Changing a minibinder against a DUF1330 domain-containing protein

A tryptophan stood out on one helix of the target, a DUF1330 domain-containing protein. Along the same stretch lay leucines and valines, mixed with charged side chains, and the starting design, a 66-residue helical minibinder, rested against this surface. Every structure and outcome described here was computed, and none was confirmed by experiment.

Target sequence: MGIEQLNIEGLKELDREDRGPVVMVNLMRFNESAPDGSGSGWDAYLRYSVLTVPMIKARGGTLLWTGNAKAVAFGRDDGRHWDYLALVYYPSIDAFLEMMSSPEYQSQCDPHRRAACADHLIICTREAYSKFGIAAPRQENL

Starting binder sequence: QSYIDTIKEIIAHLKKKGAISKNKKKIKKKLKKLEKVKNELAVAGEDNVALKEEIAQIIFEILDLL

Structure prediction before any mutation:
């Protein structure tokens, strides 16, 4: 199941060390066709997104950025190929854990995640630098 | 079912709760555009990457407004 792939103990330890915000870096490879017969993996990902993004926002999170993974431009090819990336802000690791462990997420969102994704990796990160931060449009915030 | 039906159901639910009154007109306009681009994809064929990407962009714009 999806929840057994969740590194609960490791994330709880990180949360105890620092309760501040995280950006979850999602790397996804889609099924060509959803195993449940509902259409393409991409269509399942869109269903997952329309259900999950409101749950993220209800917990103070937000989708920051998505991108199509076109090619490995540099580095080793380890055979783990990706189609899509998403950067998702959460105000704490606990907010992420609570959502992922919630009955609503597990029953309503995770089936569509599994229908969409042949592979799904989430890396927990702390922001080190971001040009995407809150800034007035083209203001001199140097 | 379809992601269009799902997002419409979510919008209807949030509208009942008064959660989207500020952005209601913007969301309605984007839903009309989403339907138009979905129809264009149906005519062009499901292998049209540019139209699929446009659909996703509109969906994420709506989700941001919710």
């Amino acid at each position: 199941m999806g929840i057994e792939q969740l590194n609960i103990e490791g994330l709880k330890e990180l949360d105890r060390e620092d309760r501040g915000p995280v950006v979850m870096v999602n790397l996804m490879r889609f099924n060509e066709s959803a195993p449940d017969g509902s259409g393409s993996g991409w269509d399942a990902y869109l269903r997952y997104s329309v259900l999950t993004v409101p749950m993220i926002k209800a917990r103070g999170g937000t989708l920051l950025w998505t991108g199509n993974a076109k090619a490995v431009a540099f580095g080793r090819d380890d055979g783990r190929h990706w189609d899509y990336l998403a950067l998702v802000y959460y105000p704490s690791i606990d907010a992420f854990l609570e959502m992922m462990s919630s009955p609503e997420y597990q029953s309503q969102c995770d089936p569509h995640r599994r229908a969409a994704c042949a592979d799904h990796l989430i890396i927990c990160t702390r922001e080190a630098y971001s040009k995407f931060g809150i800034a007035a449009p083209r203001q001199e915030n140097l | 079912q379809s992601y269009i039906d799902t997002i419409k159901e979510i919008i209807a639910h949030l509208k009942k709760k008064g959660a989207i009154s500020k952005n209601k007109k913007k969301i309605k306009k984007k839903l009309k555009k989403l339907e138009k681009v979905k129809n264009e994809l149906a005519v062009a064929g499901e292998d049209n990457v540019a139209l699929k990407e446009e659909i996703a962009q509109i969906i994420f714009e709506i989700l941001d407004l919710l």

The tryptophan was target W42, and binder K52 and A56 lay against it. They belonged to the binder's third helix, which ran on past target L46, S49 and V50 to K57. The binder's first helix covered target D43, L46, R47, V50 and L51. Each mutant was made from the template, meaning the best design so far, and compared with it. All changes were in the binder.

K24R exchanged one positive side chain for another in the second helix, where the lysine had no steady contact with the target. The change was expected to make no real difference, and the template stayed. The arginine was equally out of reach. Elsewhere, binder I10 picked up target P54, and the backbone hydrogen bond from binder Q1 to target R47 dropped out.

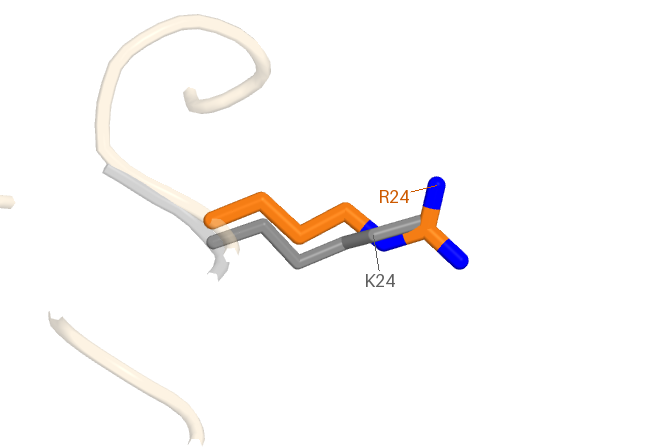
K24R, with no target residue near enough to draw; close-ups show the old side chain in gray, the new one in orange and target residues in blue. These views use one predicted model apiece and draw its polar contacts as dashes; the discussion ignores those that don't recur across predictions.

I10K put a charge in the first helix, in place of an isoleucine that rested on target V50 and L51. Predicted binding held level, so the change was not kept. The lysine lay against target P54 instead, and binder L66 lost its backbone hydrogen bond to target K57. Lysine has a long hydrocarbon stem, which may have replaced some of the nonpolar contact while the charged tip stayed in water.

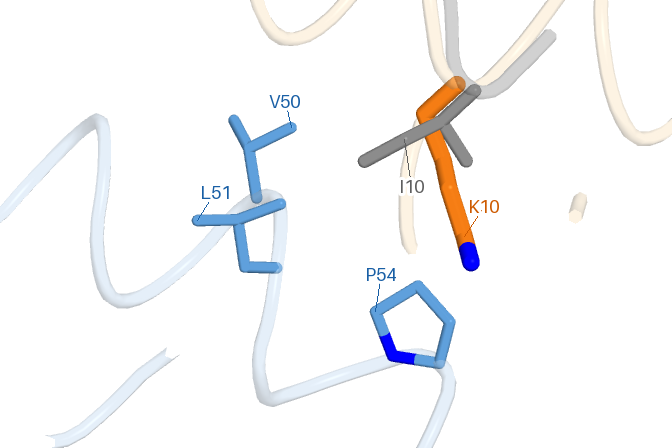
I10K with target V50, L51 and P54.

At the N-terminus, Q1R replaced the glutamine that made a backbone hydrogen bond with target R47. This was expected neither to help nor to hurt, and the template was unchanged. The arginine only grazed R47, binder Y3 left target D43, and the bond between binder L66 and target K57 lapsed. The contacts at the chain ends seemed to count for little.

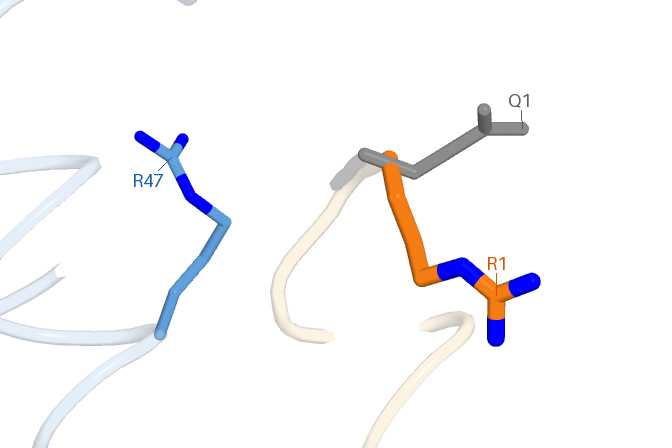
Q1R with target R47.

Q57A shortened a third-helix glutamine that had no lasting hold on the target. The mutant came out about even with the template and was set aside. Alanine made no contact either, although binder I10 slipped off target L51. Alanine suits a helix, but here it had no evident role in the interface.

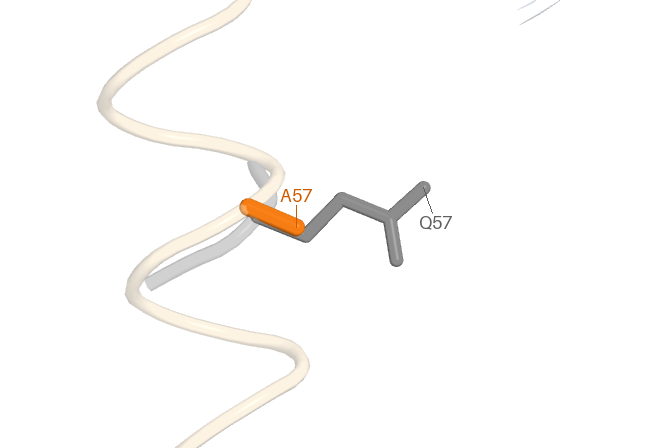
Q57A, with no target residue close enough to be drawn.

I7E placed an acid in the first helix, where the isoleucine sat against target V50. The change was expected to hurt and was dropped. The glutamate found no steady partner, and the binder shifted. Binder I10 gained target L46 and R47, and binder H13 reached V50, while binder Y3 lost L46 and R47 and binder Q1 lost its hydrogen bond. A carboxylate is costly to bury against a valine, which probably explained why position 7 came away from the surface.

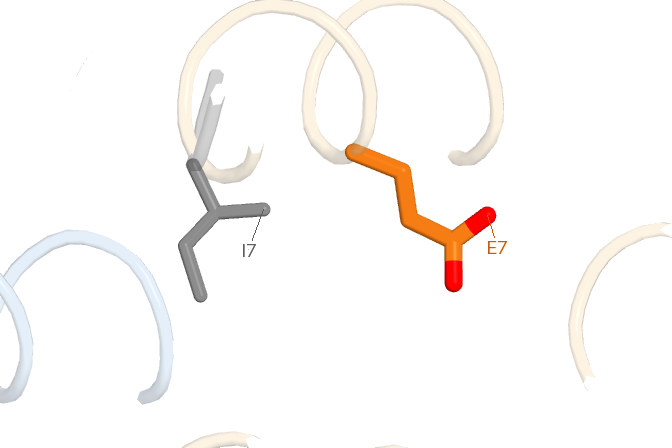
I7E, with the old binder laid onto the new pose and no target residue near enough to draw.

I55V removed one carbon from a third-helix residue that just brushed target L46. No appreciable effect was predicted, and the isoleucine stayed. Valine brushed L46 in the same way. Binder Y3 gained target V50, binder I10 gained target P54, and the bond from binder Q1 to target R47 disappeared. So light a contact apparently tolerated a slightly smaller side chain.

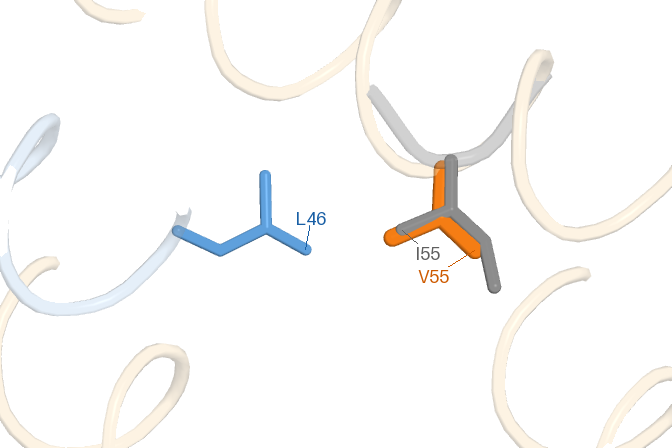
I55V with target L46.

I20K swapped a nonpolar residue for a charged one in the first helix, at a position without steady target contact. It was expected to help, and this mutant became the template. The lysine did not touch the target either, but the pose moved. Binder T6 now lay against target D43 and R47, and binder E9 formed a salt bridge with R47. Binder Y3 let go of D43 and R47, and binder Q1 lost its bond to R47. The gain may have come from this reseating, which paired the target's arginine with an acid. The contacts did not show why a change away from the interface should cause it.

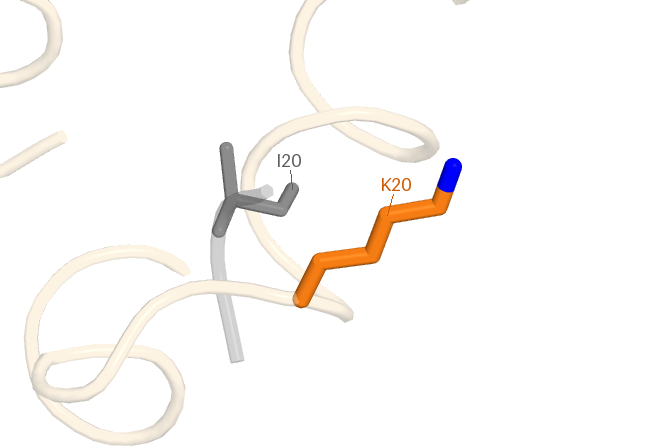
I20K, with the old binder laid onto the new pose and no target residue within drawing range.

L66D made the C-terminal residue acidic, replacing a leucine that only skimmed target P54 and K57. The prediction hardly moved, and the change was not carried forward. The aspartate made a backbone hydrogen bond with K57, but no salt bridge appeared. An exposed bond at a mobile chain end was probably worth little.

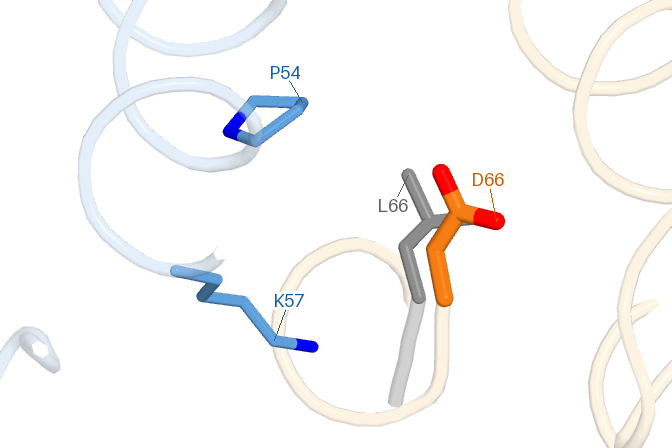
L66D with target P54 and K57.

L63W enlarged a third-helix leucine that nestled against target S49, V50 and V53 and made a backbone hydrogen bond with target K57. This was expected to hurt badly, and the leucine was retained. The mutant could not be placed on the target with confidence, so no new contacts could be read. Most likely the leucine already filled its shallow hollow, and a rigid indole could not fit without lifting the helix.

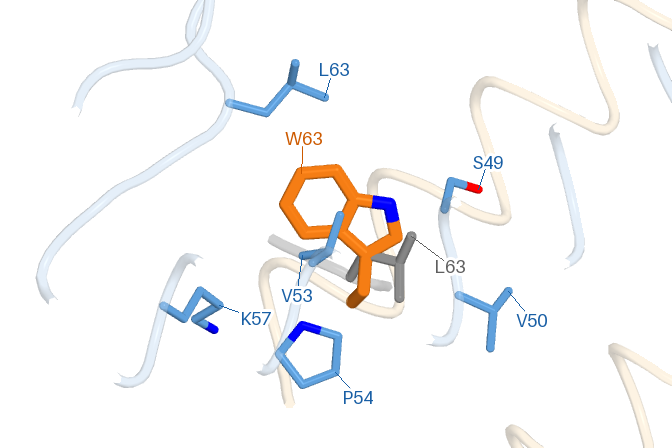
Binder L63W with target S49, V50, V53, P54, K57 and L63.

A56L added bulk in the third helix, where the alanine lay against target W42. The larger residue was expected to hurt, so the template stood. Leucine still touched W42, but binder I59 lost its contact with target L46. The extra volume may have propped the helix away from the target, costing the packing one turn along.

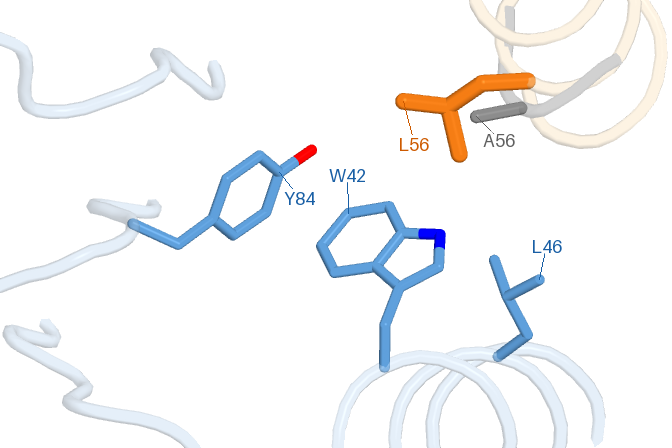
A56L with target W42, L46 and Y84.

Y3N put a small amide in the first helix in place of a tyrosine that, in the current template, rested on target L46. The change was expected to help and joined I20K in the template. The asparagine formed hydrogen bonds with target S40 and D43 and lay against target W42. Binder I7 and K52 also gained contact with W42 as binder A56 lost it, and binder E53 reached target N68. An amide can both donate and accept hydrogen bonds, which plausibly suited this polar edge of the site. Its smaller size may also have let the helix settle closer to the tryptophan.

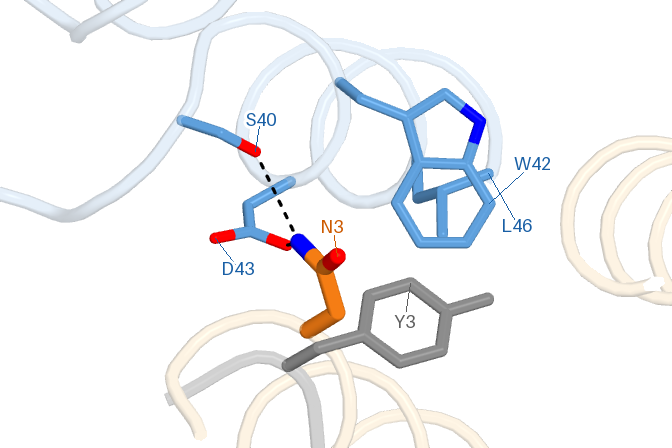
Y3N with target S40, W42, D43 and L46.

V43A trimmed a second-helix valine that made no steady target contact. It was expected to be neutral and was not adopted. The alanine likewise stayed clear of the target, and the interface contacts were unaltered.

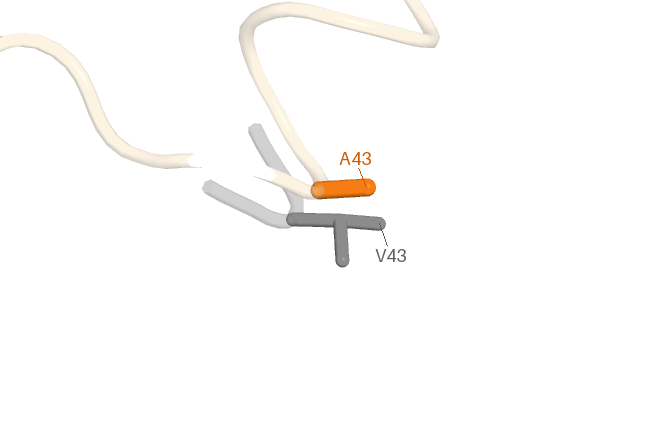
V43A, with no target residue near enough to appear.

K52W introduced an aromatic ring in the third helix, where the lysine lay along target W42. The change was expected to hurt severely and was discarded. The new tryptophan touched both W42 and target L46, and binder A56 regained W42. Binder N3, however, lost its hydrogen bonds to target S40 and D43 and its contact with W42, and was left merely resting on D43. The ring probably crowded the asparagine out, and the added nonpolar contact did not appear to repay the lost bonds.

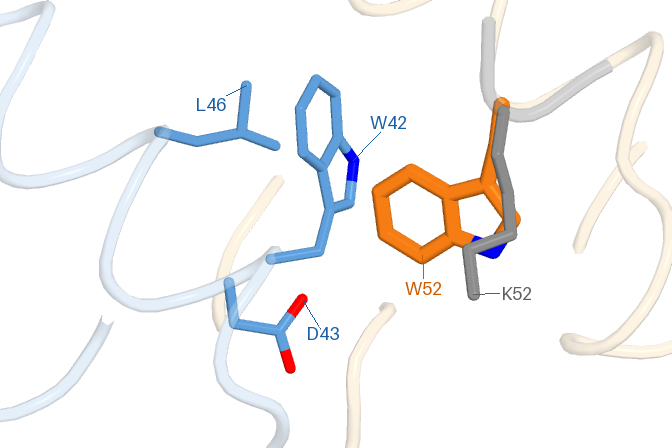
K52W with target W42, D43 and L46.

L66D was tried on the template that now carried Y3N, where the terminal leucine made only glancing contact with target K57. Predicted binding was essentially unchanged, and the leucine remained. As before, the aspartate made a backbone hydrogen bond with K57, which again suggested that this bond added little.

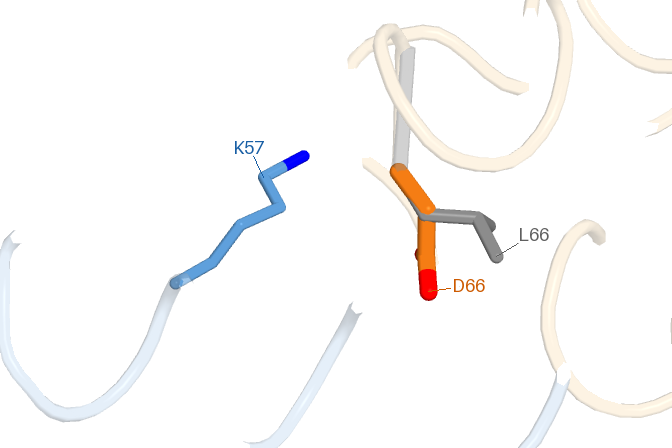
L66D with target K57.

K32I replaced a second-helix lysine, which had no steady target contact, with a branched nonpolar residue. Neither help nor harm was expected, and the template kept its lysine. The isoleucine found nothing on the target to rest against.

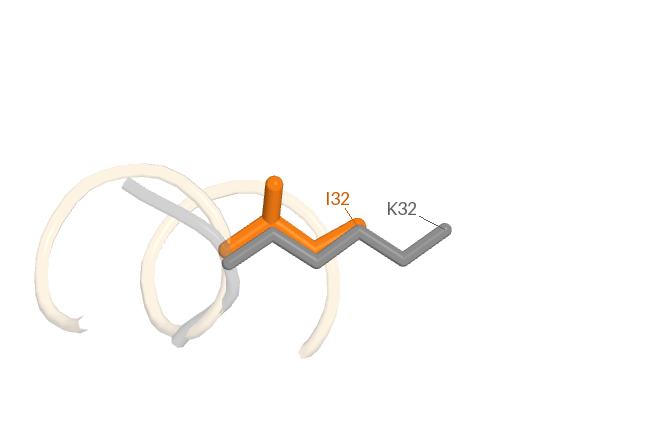
K32I, with no target residue close enough to show.

K33R changed the neighboring lysine, also without a regular partner on the target. This mutant was predicted to bind about as well as the template and was not taken up. The arginine preserved the charge and made no contact, in keeping with a helix that stayed out of the interface.

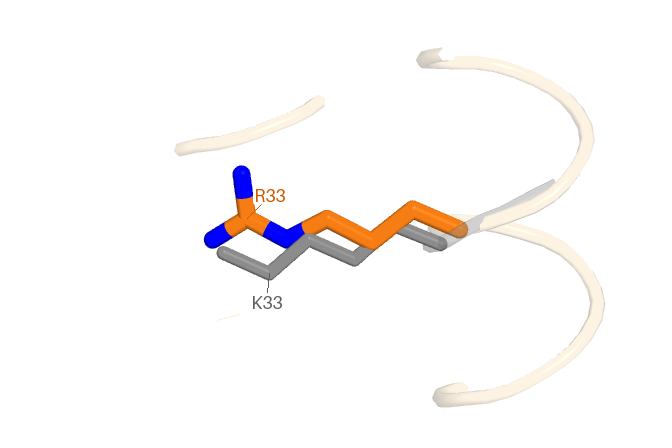
K33R, with no target residue in drawing range.

The best design overall carried I20K and Y3N. It was predicted to bind far better than the starting design, and its interface was modelled with confidence.

Final binder sequence: QSNIDTIKEIIAHLKKKGAKSKNKKKIKKKLKKLEKVKNELAVAGEDNVALKEEIAQIIFEILDLL

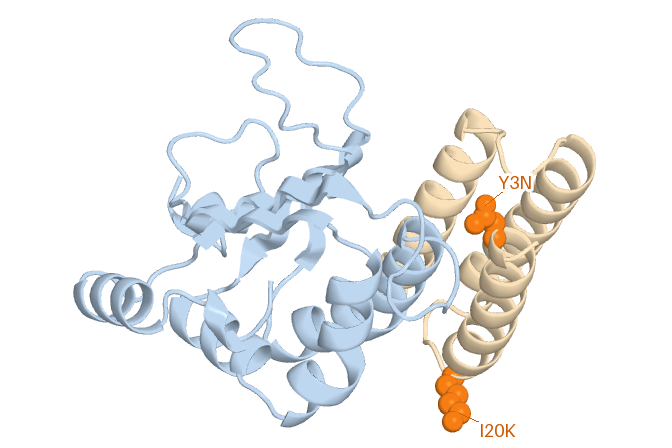
The final complex, with the target in pale blue, the binder in pale orange and the side chains that differ from the start as orange spheres.

On this target, the predictions favored a close-fitting nonpolar center with polar partners around it. Binder I7, I55 and the stem of K52 surrounded target W42, while binder I10 and I59 covered target L46. Binder L63 sat against target S49, V50 and V53, and binder F60 lay on target Y45, S49, L63 and Y84. At the polar edge, the preferred arrangement had a small hydrogen-bonding residue at binder position 3, where asparagine reached target S40 and D43, with binder S2 and T6 also bonding to D43. Binder E9 and E53 supplied acids for target R47 and K70, and binder L63 and D64 held target K57 through backbone hydrogen bonds. Several of these positions, including F60, were never varied, so their importance rested on contacts alone.

The predictions argued against tryptophan at binder positions 52 and 63, leucine in place of the small A56, and an acid at position 7. They were largely indifferent to the changes tried at the chain ends and in the second helix. They did favor lysine over isoleucine at position 20, which suggested that a residue away from the target could still influence how the binder sat on it.